Designing a minibinder against a LuxR family transcriptional regulator

The target, from a Verrucomicrobiota bacterium and possibly one domain of the full protein, has the sequence: MKRITVLLVDDNRAMREGFRKLLELEDDLEVVGEADNGLQAIEIVKEIHPAVVLMDVAMPLLNGLHATRRILEVVPGTRVLMLSTIGDDGYVGRASAYGAMGDLLKQTCAGTMCDAIREVQKLAPAFDRTIRPAG

The starting binder, of 65 residues, has the sequence: MPSSSDELKQVLIILENAYERAEKKLEEAESQGSDDPDRYHKLLEIEKSLVERIKILKSIIRENN

The two are predicted to dock like this:
Amino acid sequence: MKRITVLLVDDNRAMREGFRKLLELEDDLEVVGEADNGLQAIEIVKEIHPAVVLMDVAMPLLNGLHATRRILEVVPGTRVLMLSTIGDDGYVGRASAYGAMGDLLKQTCAGTMCDAIREVQKLAPAFDRTIRPAG
Amino acid sequence: MPSSSDELKQVLIILENAYERAEKKLEEAESQGSDDPDRYHKLLEIEKSLVERIKILKSIIRENN
Repeated sequence: MKRITVLLVDDNRAMREGFRKLLELEDDLEVVGEADNGLQAIEIVKEIHPAVVLMDVAMPLLNGLHATRRILEVVPGTRVLMLSTIGDDGYVGRASAYGAMGDLLKQTCAGTMCDAIREVQKLAPAFDRTIRPAG
Repeated sequence: MPSSSDELKQVLIILENAYERAEKKLEEAESQGSDDPDRYHKLLEIEKSLVERIKILKSIIRENN
């Protein structure tokens, strides 16, 4: 069975470990890499071409919004889901403008993350979207 | 190095949800007769890791309060 490949991007190692363990419970998902900042994420995406990137919004060096734009310039087939917290209000409304397919709140996403990954991997052109746009 | 106890609590929520899902997956595998023993073993290892991490994190959060 072919698995949906996922890259985890978050500057908090414990957070990445939690997400990895959540995703590894699913037969159809495979975590193929991790990054702790936006610049590293870009390099890894260029090398492994994951189907979906889970991208933390607020990171040092290069924030998740700018990292998303640059990733999609270099590997347009990759899908990006942003991860935010309640305190990231300044970033959330802009995710779609940078090309993200949606965003999830870290505090509540554990129950919906795997399904969101499955949905964005299946997305056709914009007129056939089923995930709520950012904003 | 999380900057606040709010980040630690967010991680705890994720780990606890992952633990609940691991229990559900193990229950499903047991009812199906463990057709895939490598998968069952992997689920057990993930569950054990989650229990250890949750215990440690709860202790850290308790000490910071």

The site centres on a target helix bearing the nonpolar residues A14, M15, G18, F19, L22 and L25. Charged E17, K21, E24, E26 and D27 border this patch, and the target segment from K106 to G111 lies alongside. The binder meets the site with two helices.

All structures and effects on binding described here are computed, and none has been tested by experiment. Each design is made from, and compared with, the best design so far. Mutations are always in the binder and are carried forward only where stated.

1. I14G is predicted to impair binding severely. In the first helix, binder I14 rests against target G18 and F19, whereas the glycine variant has no reliable bound arrangement. Target G18 has no side chain, so the isoleucine probably fills space beside it that another glycine would leave empty.

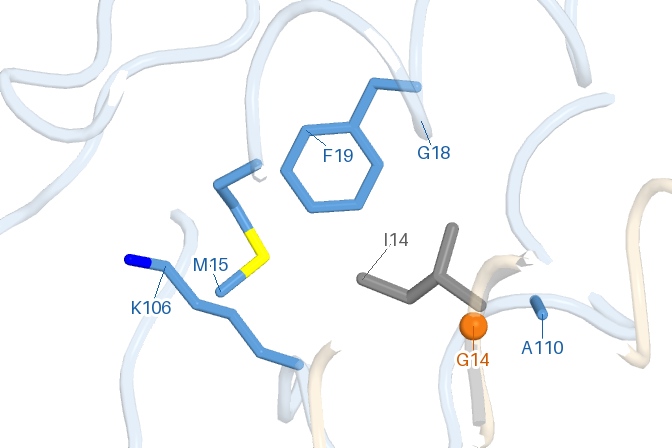
I14G laid onto the earlier design's pose near target M15, G18 and F19, with the old side chain gray, the new one orange and target residues blue. Only one of the repeated predictions is pictured each time, with dashes for its possible hydrogen bonds; only those that persist from model to model count as bonds in the text.

2. A18V is predicted to be harmless but brings no gain. Valine, like alanine, contacts target L22. Nearby, binder I14 trades target G18 for M15 and K106, and binder I13 meets target Q107, suggesting that a small adjustment accommodates the extra bulk.

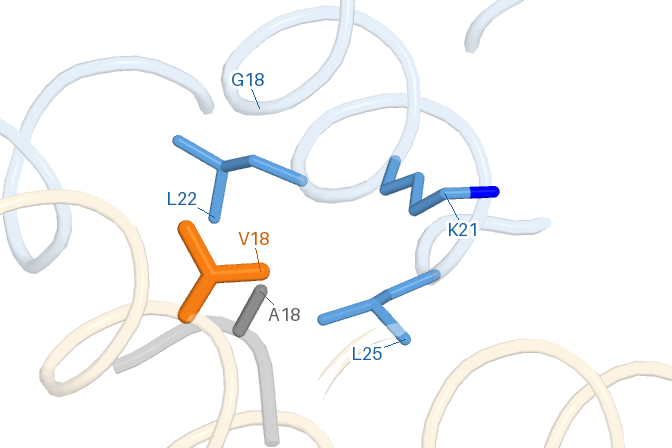
A18V with target G18, K21, L22 and L25.

3. With E7G/K42M, the modelled interface deteriorates sharply, and no dependable pose emerges. Binder E7 only grazes target N12 and M15, and binder K42 lies near the like-charged target R3, so the old contacts do not explain the loss. Glycine may destabilize the first helix, but neither mutation is tested alone.

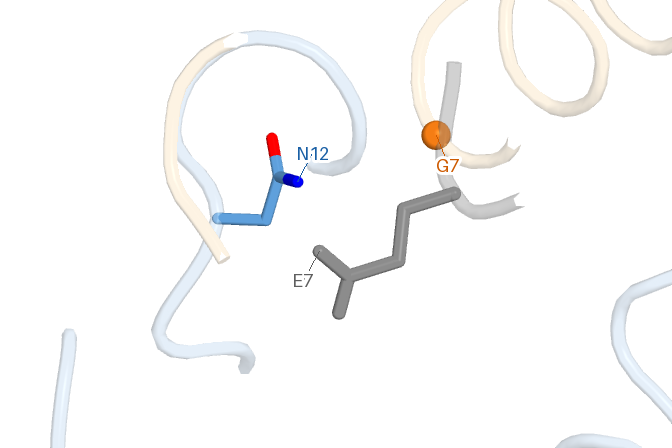
E7G beside target N12.

4. R39Q is predicted to be harmful. From the second helix, the arginine forms a salt bridge with target D27 and a hydrogen bond to the backbone of target L25. Glutamine loses both and merely brushes L25, although these losses need not be the cause.

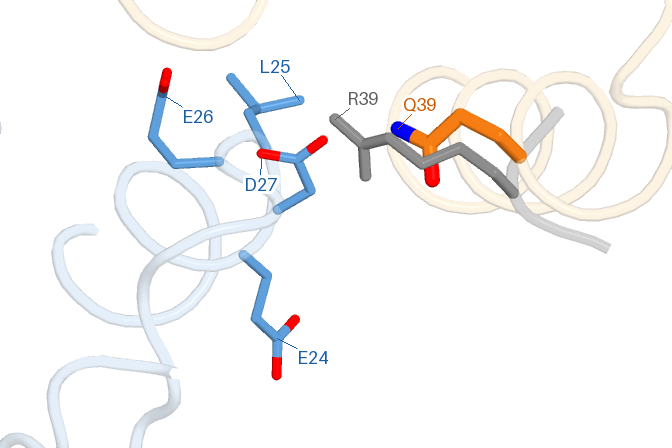
R39Q with target E24, L25, E26 and D27.

5. L50V is predicted to improve binding and is carried forward. Both side chains lie against target K21, while binder R53 loses its close packing with target E17. The shorter valine may fit better beside the lysine, but the contacts offer no clear explanation.

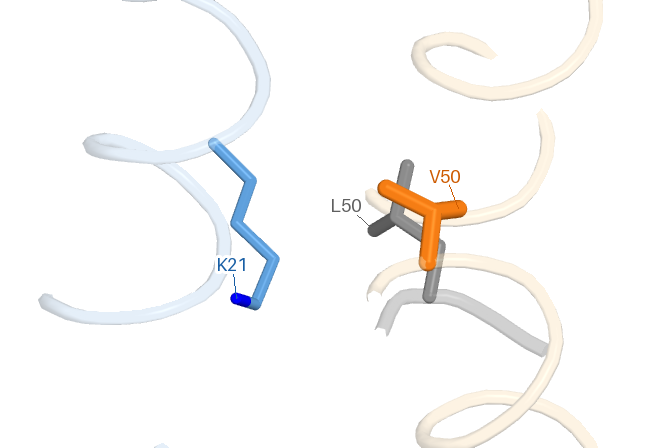
L50V beside target K21.

6. The modelled interface deteriorates with Y19L/R21Y. Binder position 19 makes no lasting target contact as either residue. At position 21, tyrosine gives up arginine's salt bridge to target E26 for a hydrogen bond and lies against target L25, E26, A110 and G111. Binder N17 and K25 lose their packing against target A110 and L25, respectively. This pair alone cannot show which mutation is costly.

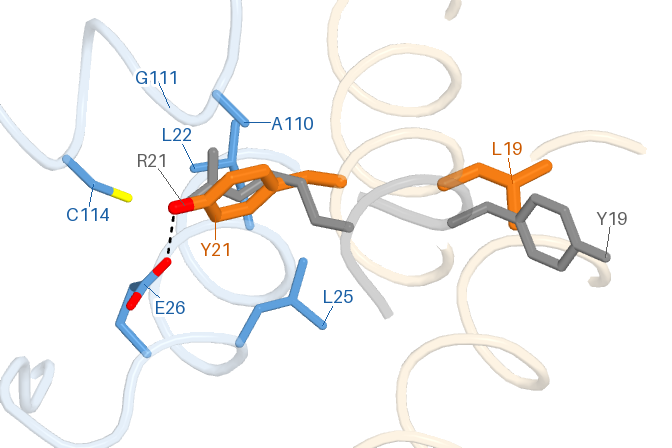
Y19L/R21Y with target L22, L25, E26, A110 and G111.

7. Q10T/S49D is predicted to be helpful, and both mutations are kept. Binder Q10 contacts target Q107, while threonine also reaches target M15 and K106. On the second helix, aspartate turns serine's hydrogen bond with target K21 into a salt bridge. A snugger fit and complementary charge are both plausible contributors, but their shares cannot be separated.

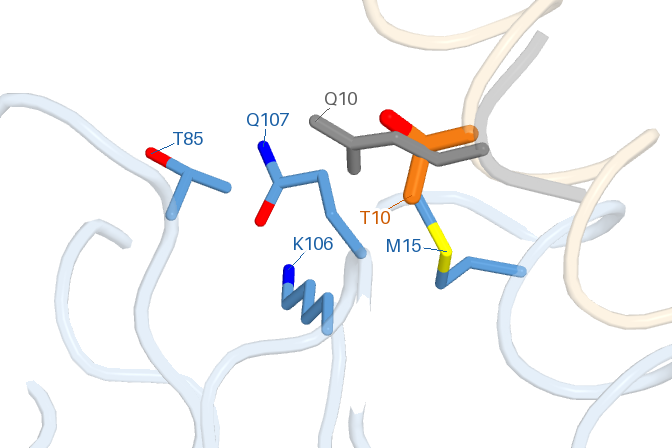
Q10T with target M15, K106 and Q107.

8. R39K leaves predicted binding essentially unchanged. In the best design so far, the arginine touches target D27 and hydrogen-bonds to the backbone of target L25. Lysine drops that bond and forms a salt bridge with D27, an exchange with no evident net benefit.

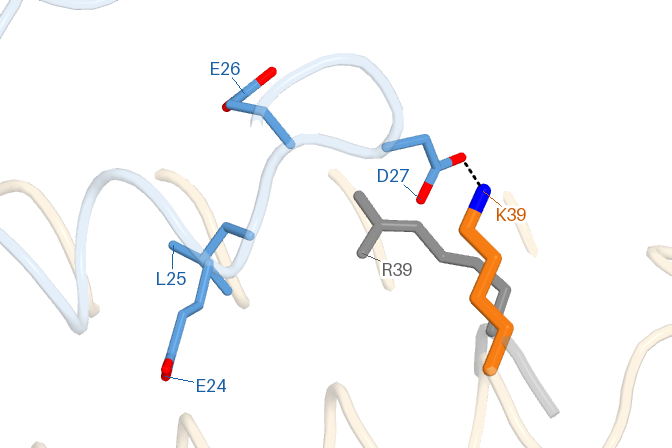
R39K with target E24, L25, E26 and D27.

9. A22V/R53V is predicted to impair binding. Binder position 22 keeps its contact with target L25, and binder L15 gains contacts with target G18 and K21. Valine at 53, however, falls out of touch with the target, giving up the salt bridge to E17. That loss may be responsible, though crowding at 22 cannot be excluded.

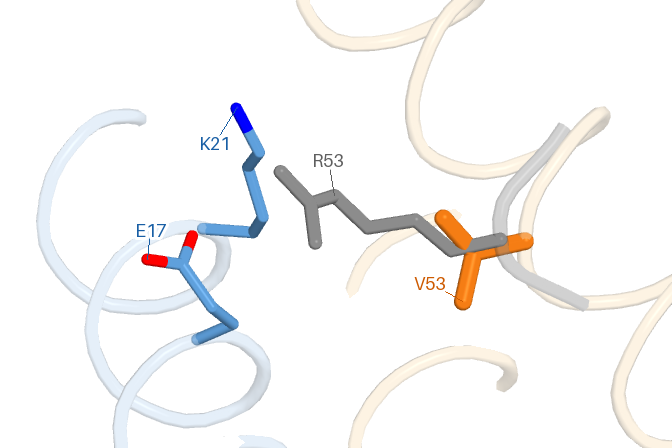
R53V with target E17 and K21.

10. R39E is predicted to be harmless, with no advantage. Glutamate makes only glancing contact with target D27, and binder K42 gains a hydrogen bond to the backbone of target E24. Since even charge reversal is tolerated, a positive charge seems unnecessary here, and the cost of glutamine in the earlier background remains unexplained.

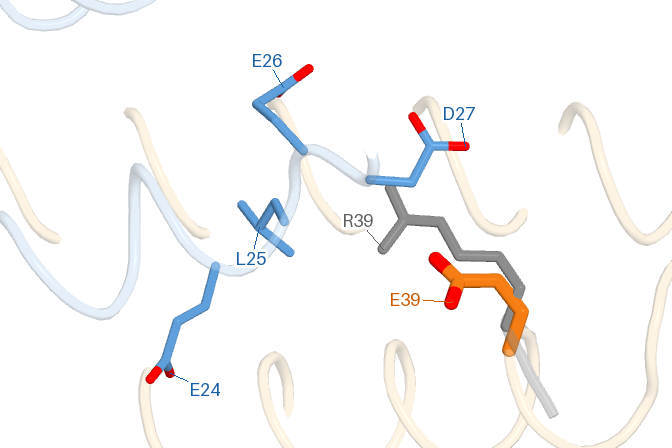
R39E with target E24, L25, E26 and D27.

11. E7S/K25E causes a large deterioration in the modelled interface. Serine, like the glutamate it replaces, only skims target N12 and M15. At binder position 25, contact with target L25 disappears, and a salt bridge to target E26 becomes a meeting of two negative charges. Repulsion is a likely contributor, although E7S may share the blame.

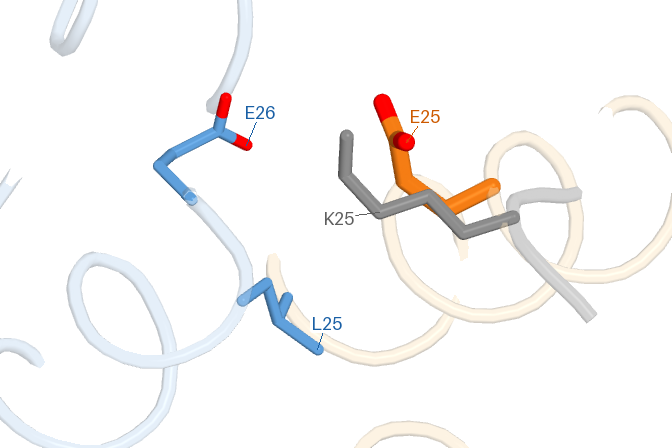
K25E with target L25 and E26.

12. A18F is predicted to be very harmful. Alanine sits against target L22, but with phenylalanine the binder finds no convincing placement. Given that valine is tolerated, the space probably admits a small side chain and excludes an aromatic ring.

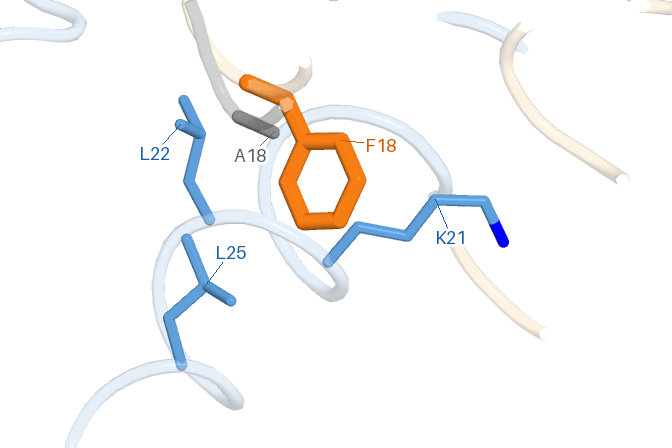
A18F with target K21, L22 and L25.

13. The modelled interface deteriorates greatly with I13P/K25R. Arginine preserves the salt bridge to target E26 but loses the contact with target L25. Binder position 13 only fringes the target before and after. Proline lacks the backbone NH needed for helical hydrogen bonding, so distortion of the first helix is a reasonable, unproven explanation.

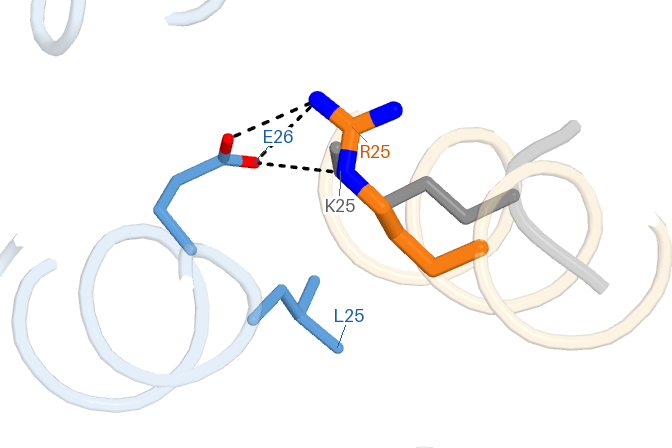
K25R with target L25 and E26.

14. R21Y on its own is predicted to improve binding and is retained. The arginine touches target L25 and pairs with target E26, but lies near the like-charged target R118. Tyrosine spreads across target L25, E26, A110 and G111 and hydrogen-bonds to E26, while binder N17 gains a hydrogen bond to the backbone of target Q107. Broader packing and less repulsion probably account for the gain. This casts suspicion on Y19L in design 6, although that design also lacked Q10T/S49D.

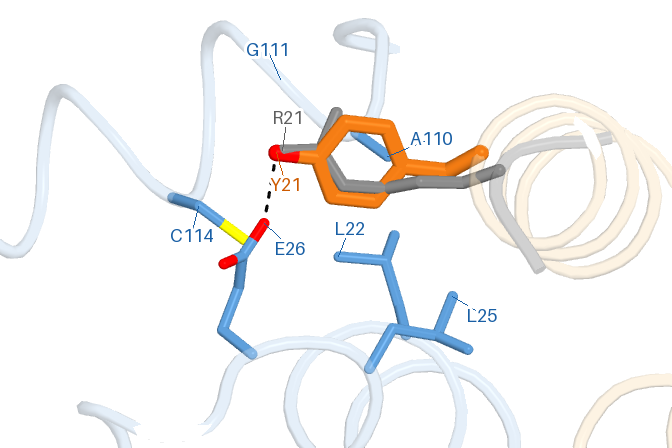
R21Y with target L25, E26, A110 and G111.

15. I14V makes no appreciable difference to the modelled interface. Valine maintains isoleucine's contacts with target G18, F19 and K106. A branched nonpolar side chain one carbon smaller apparently suffices.

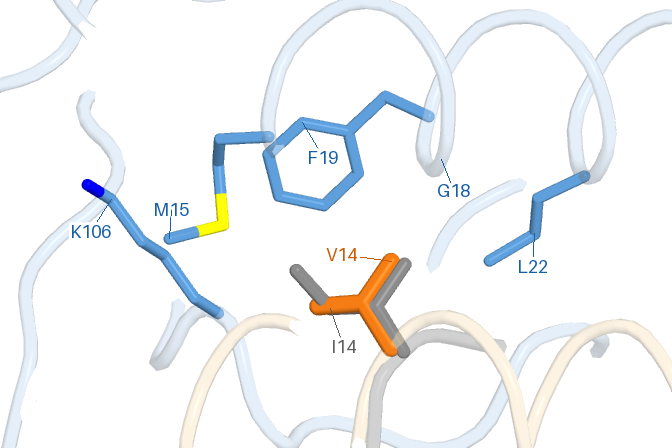
I14V with target G18, F19 and K106.

16. K25H is predicted to impair binding. Histidine touches target L25 but replaces the salt bridge to target E26 with a hydrogen bond. Because histidine is mostly uncharged at neutral pH, the result suggests that lysine's charge is useful here.

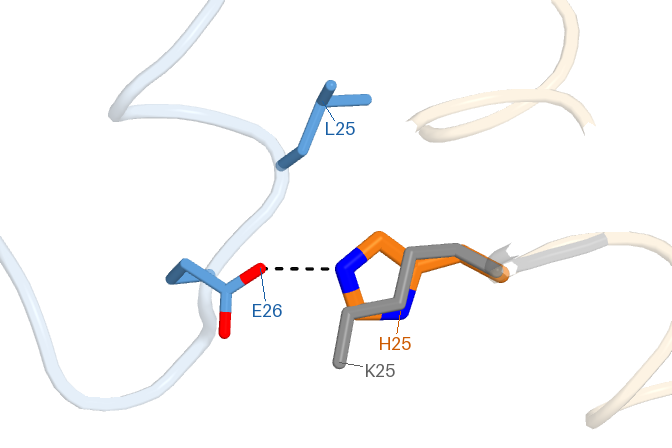
K25H with target L25 and E26.

17. With S3P/E23N, the modelled interface deteriorates. In the binder's opening loop, S3 hydrogen-bonds to target N12, which proline only grazes. Position 23 stays clear of the target in both forms. The lost bond may matter, but so may asparagine's weaker tendency to form a helix.

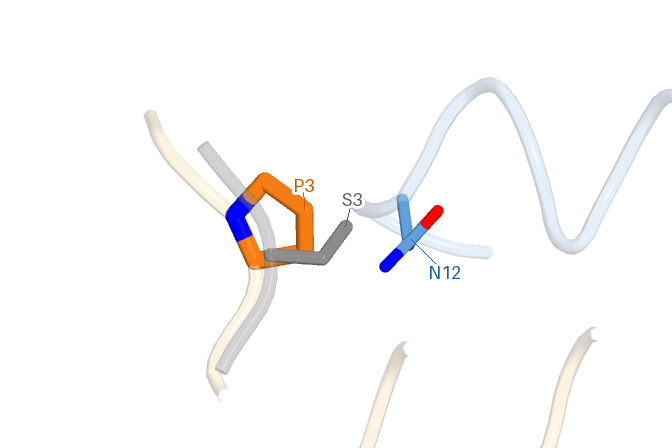
S3P beside target N12.

18. I14Q is predicted to be severely harmful. Isoleucine lies against target G18, F19 and K106, whereas the glutamine variant yields no trustworthy complex. Burying a polar amide against this largely nonpolar surface is probably costly, in keeping with the tolerance of valine.

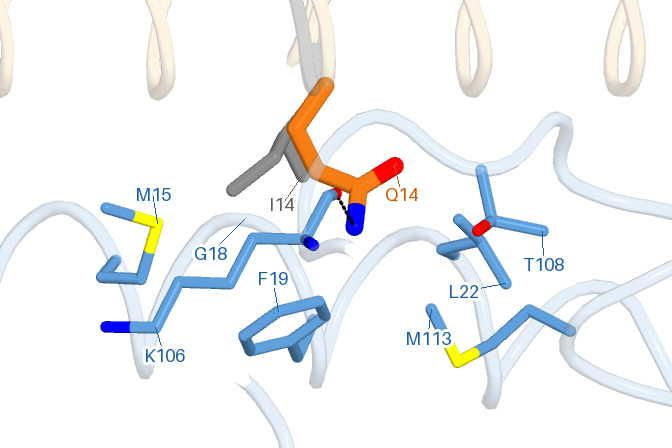
I14Q with target M15, G18, F19, L22 and K106.

The best design overall is design 14, carrying Q10T/R21Y/S49D/L50V. Its interface is modelled with confidence, and its predicted binding is much better than that of the starting design.

Its sequence is: MPSSSDELKTVLIILENAYEYAEKKLEEAESQGSDDPDRYHKLLEIEKDVVERIKILKSIIRENN

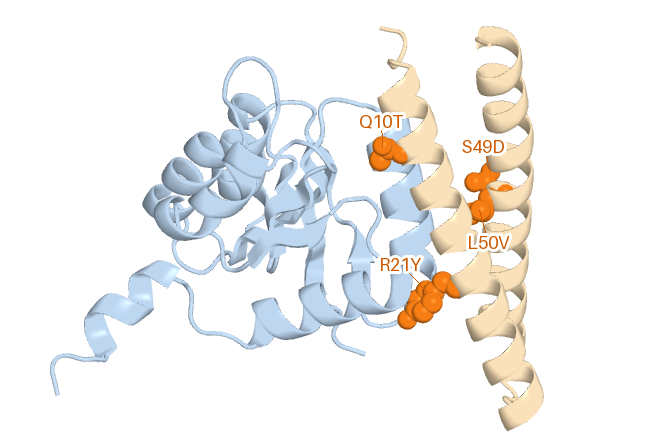
The final complex, with the target pale blue, the binder pale orange and the side chains that differ from the start as orange spheres.

The predictions favor a closely fitted nonpolar centre on the binder's first helix. Position 14 needs a branched hydrophobic residue, isoleucine or valine, against target G18 and F19. Position 18 needs a small one, alanine or valine, against target L22. Tyrosine at 21 extends this surface to target A110 and G111. Binder V11, A22, L43 and I46 supply further nonpolar contacts, though none is tested alone.

Around this centre, the predictions favor lysine at binder position 25 opposite target E26, and valine over leucine at 50 beside target K21. Threonine at 10, near target M15, K106 and Q107, and aspartate at 49, paired with target K21, are supported as a combination. Binder S3 and R53, facing target N12 and E17, seem worth keeping on less direct evidence. Position 39 accepts either charge.

The clearest things to avoid are glycine or glutamine at binder position 14 and phenylalanine at 18, with smaller predicted penalties for histidine at 25 and glutamine at 39. Paired mutations also caution against an acidic residue facing target E26, and against proline or glycine within the first helix.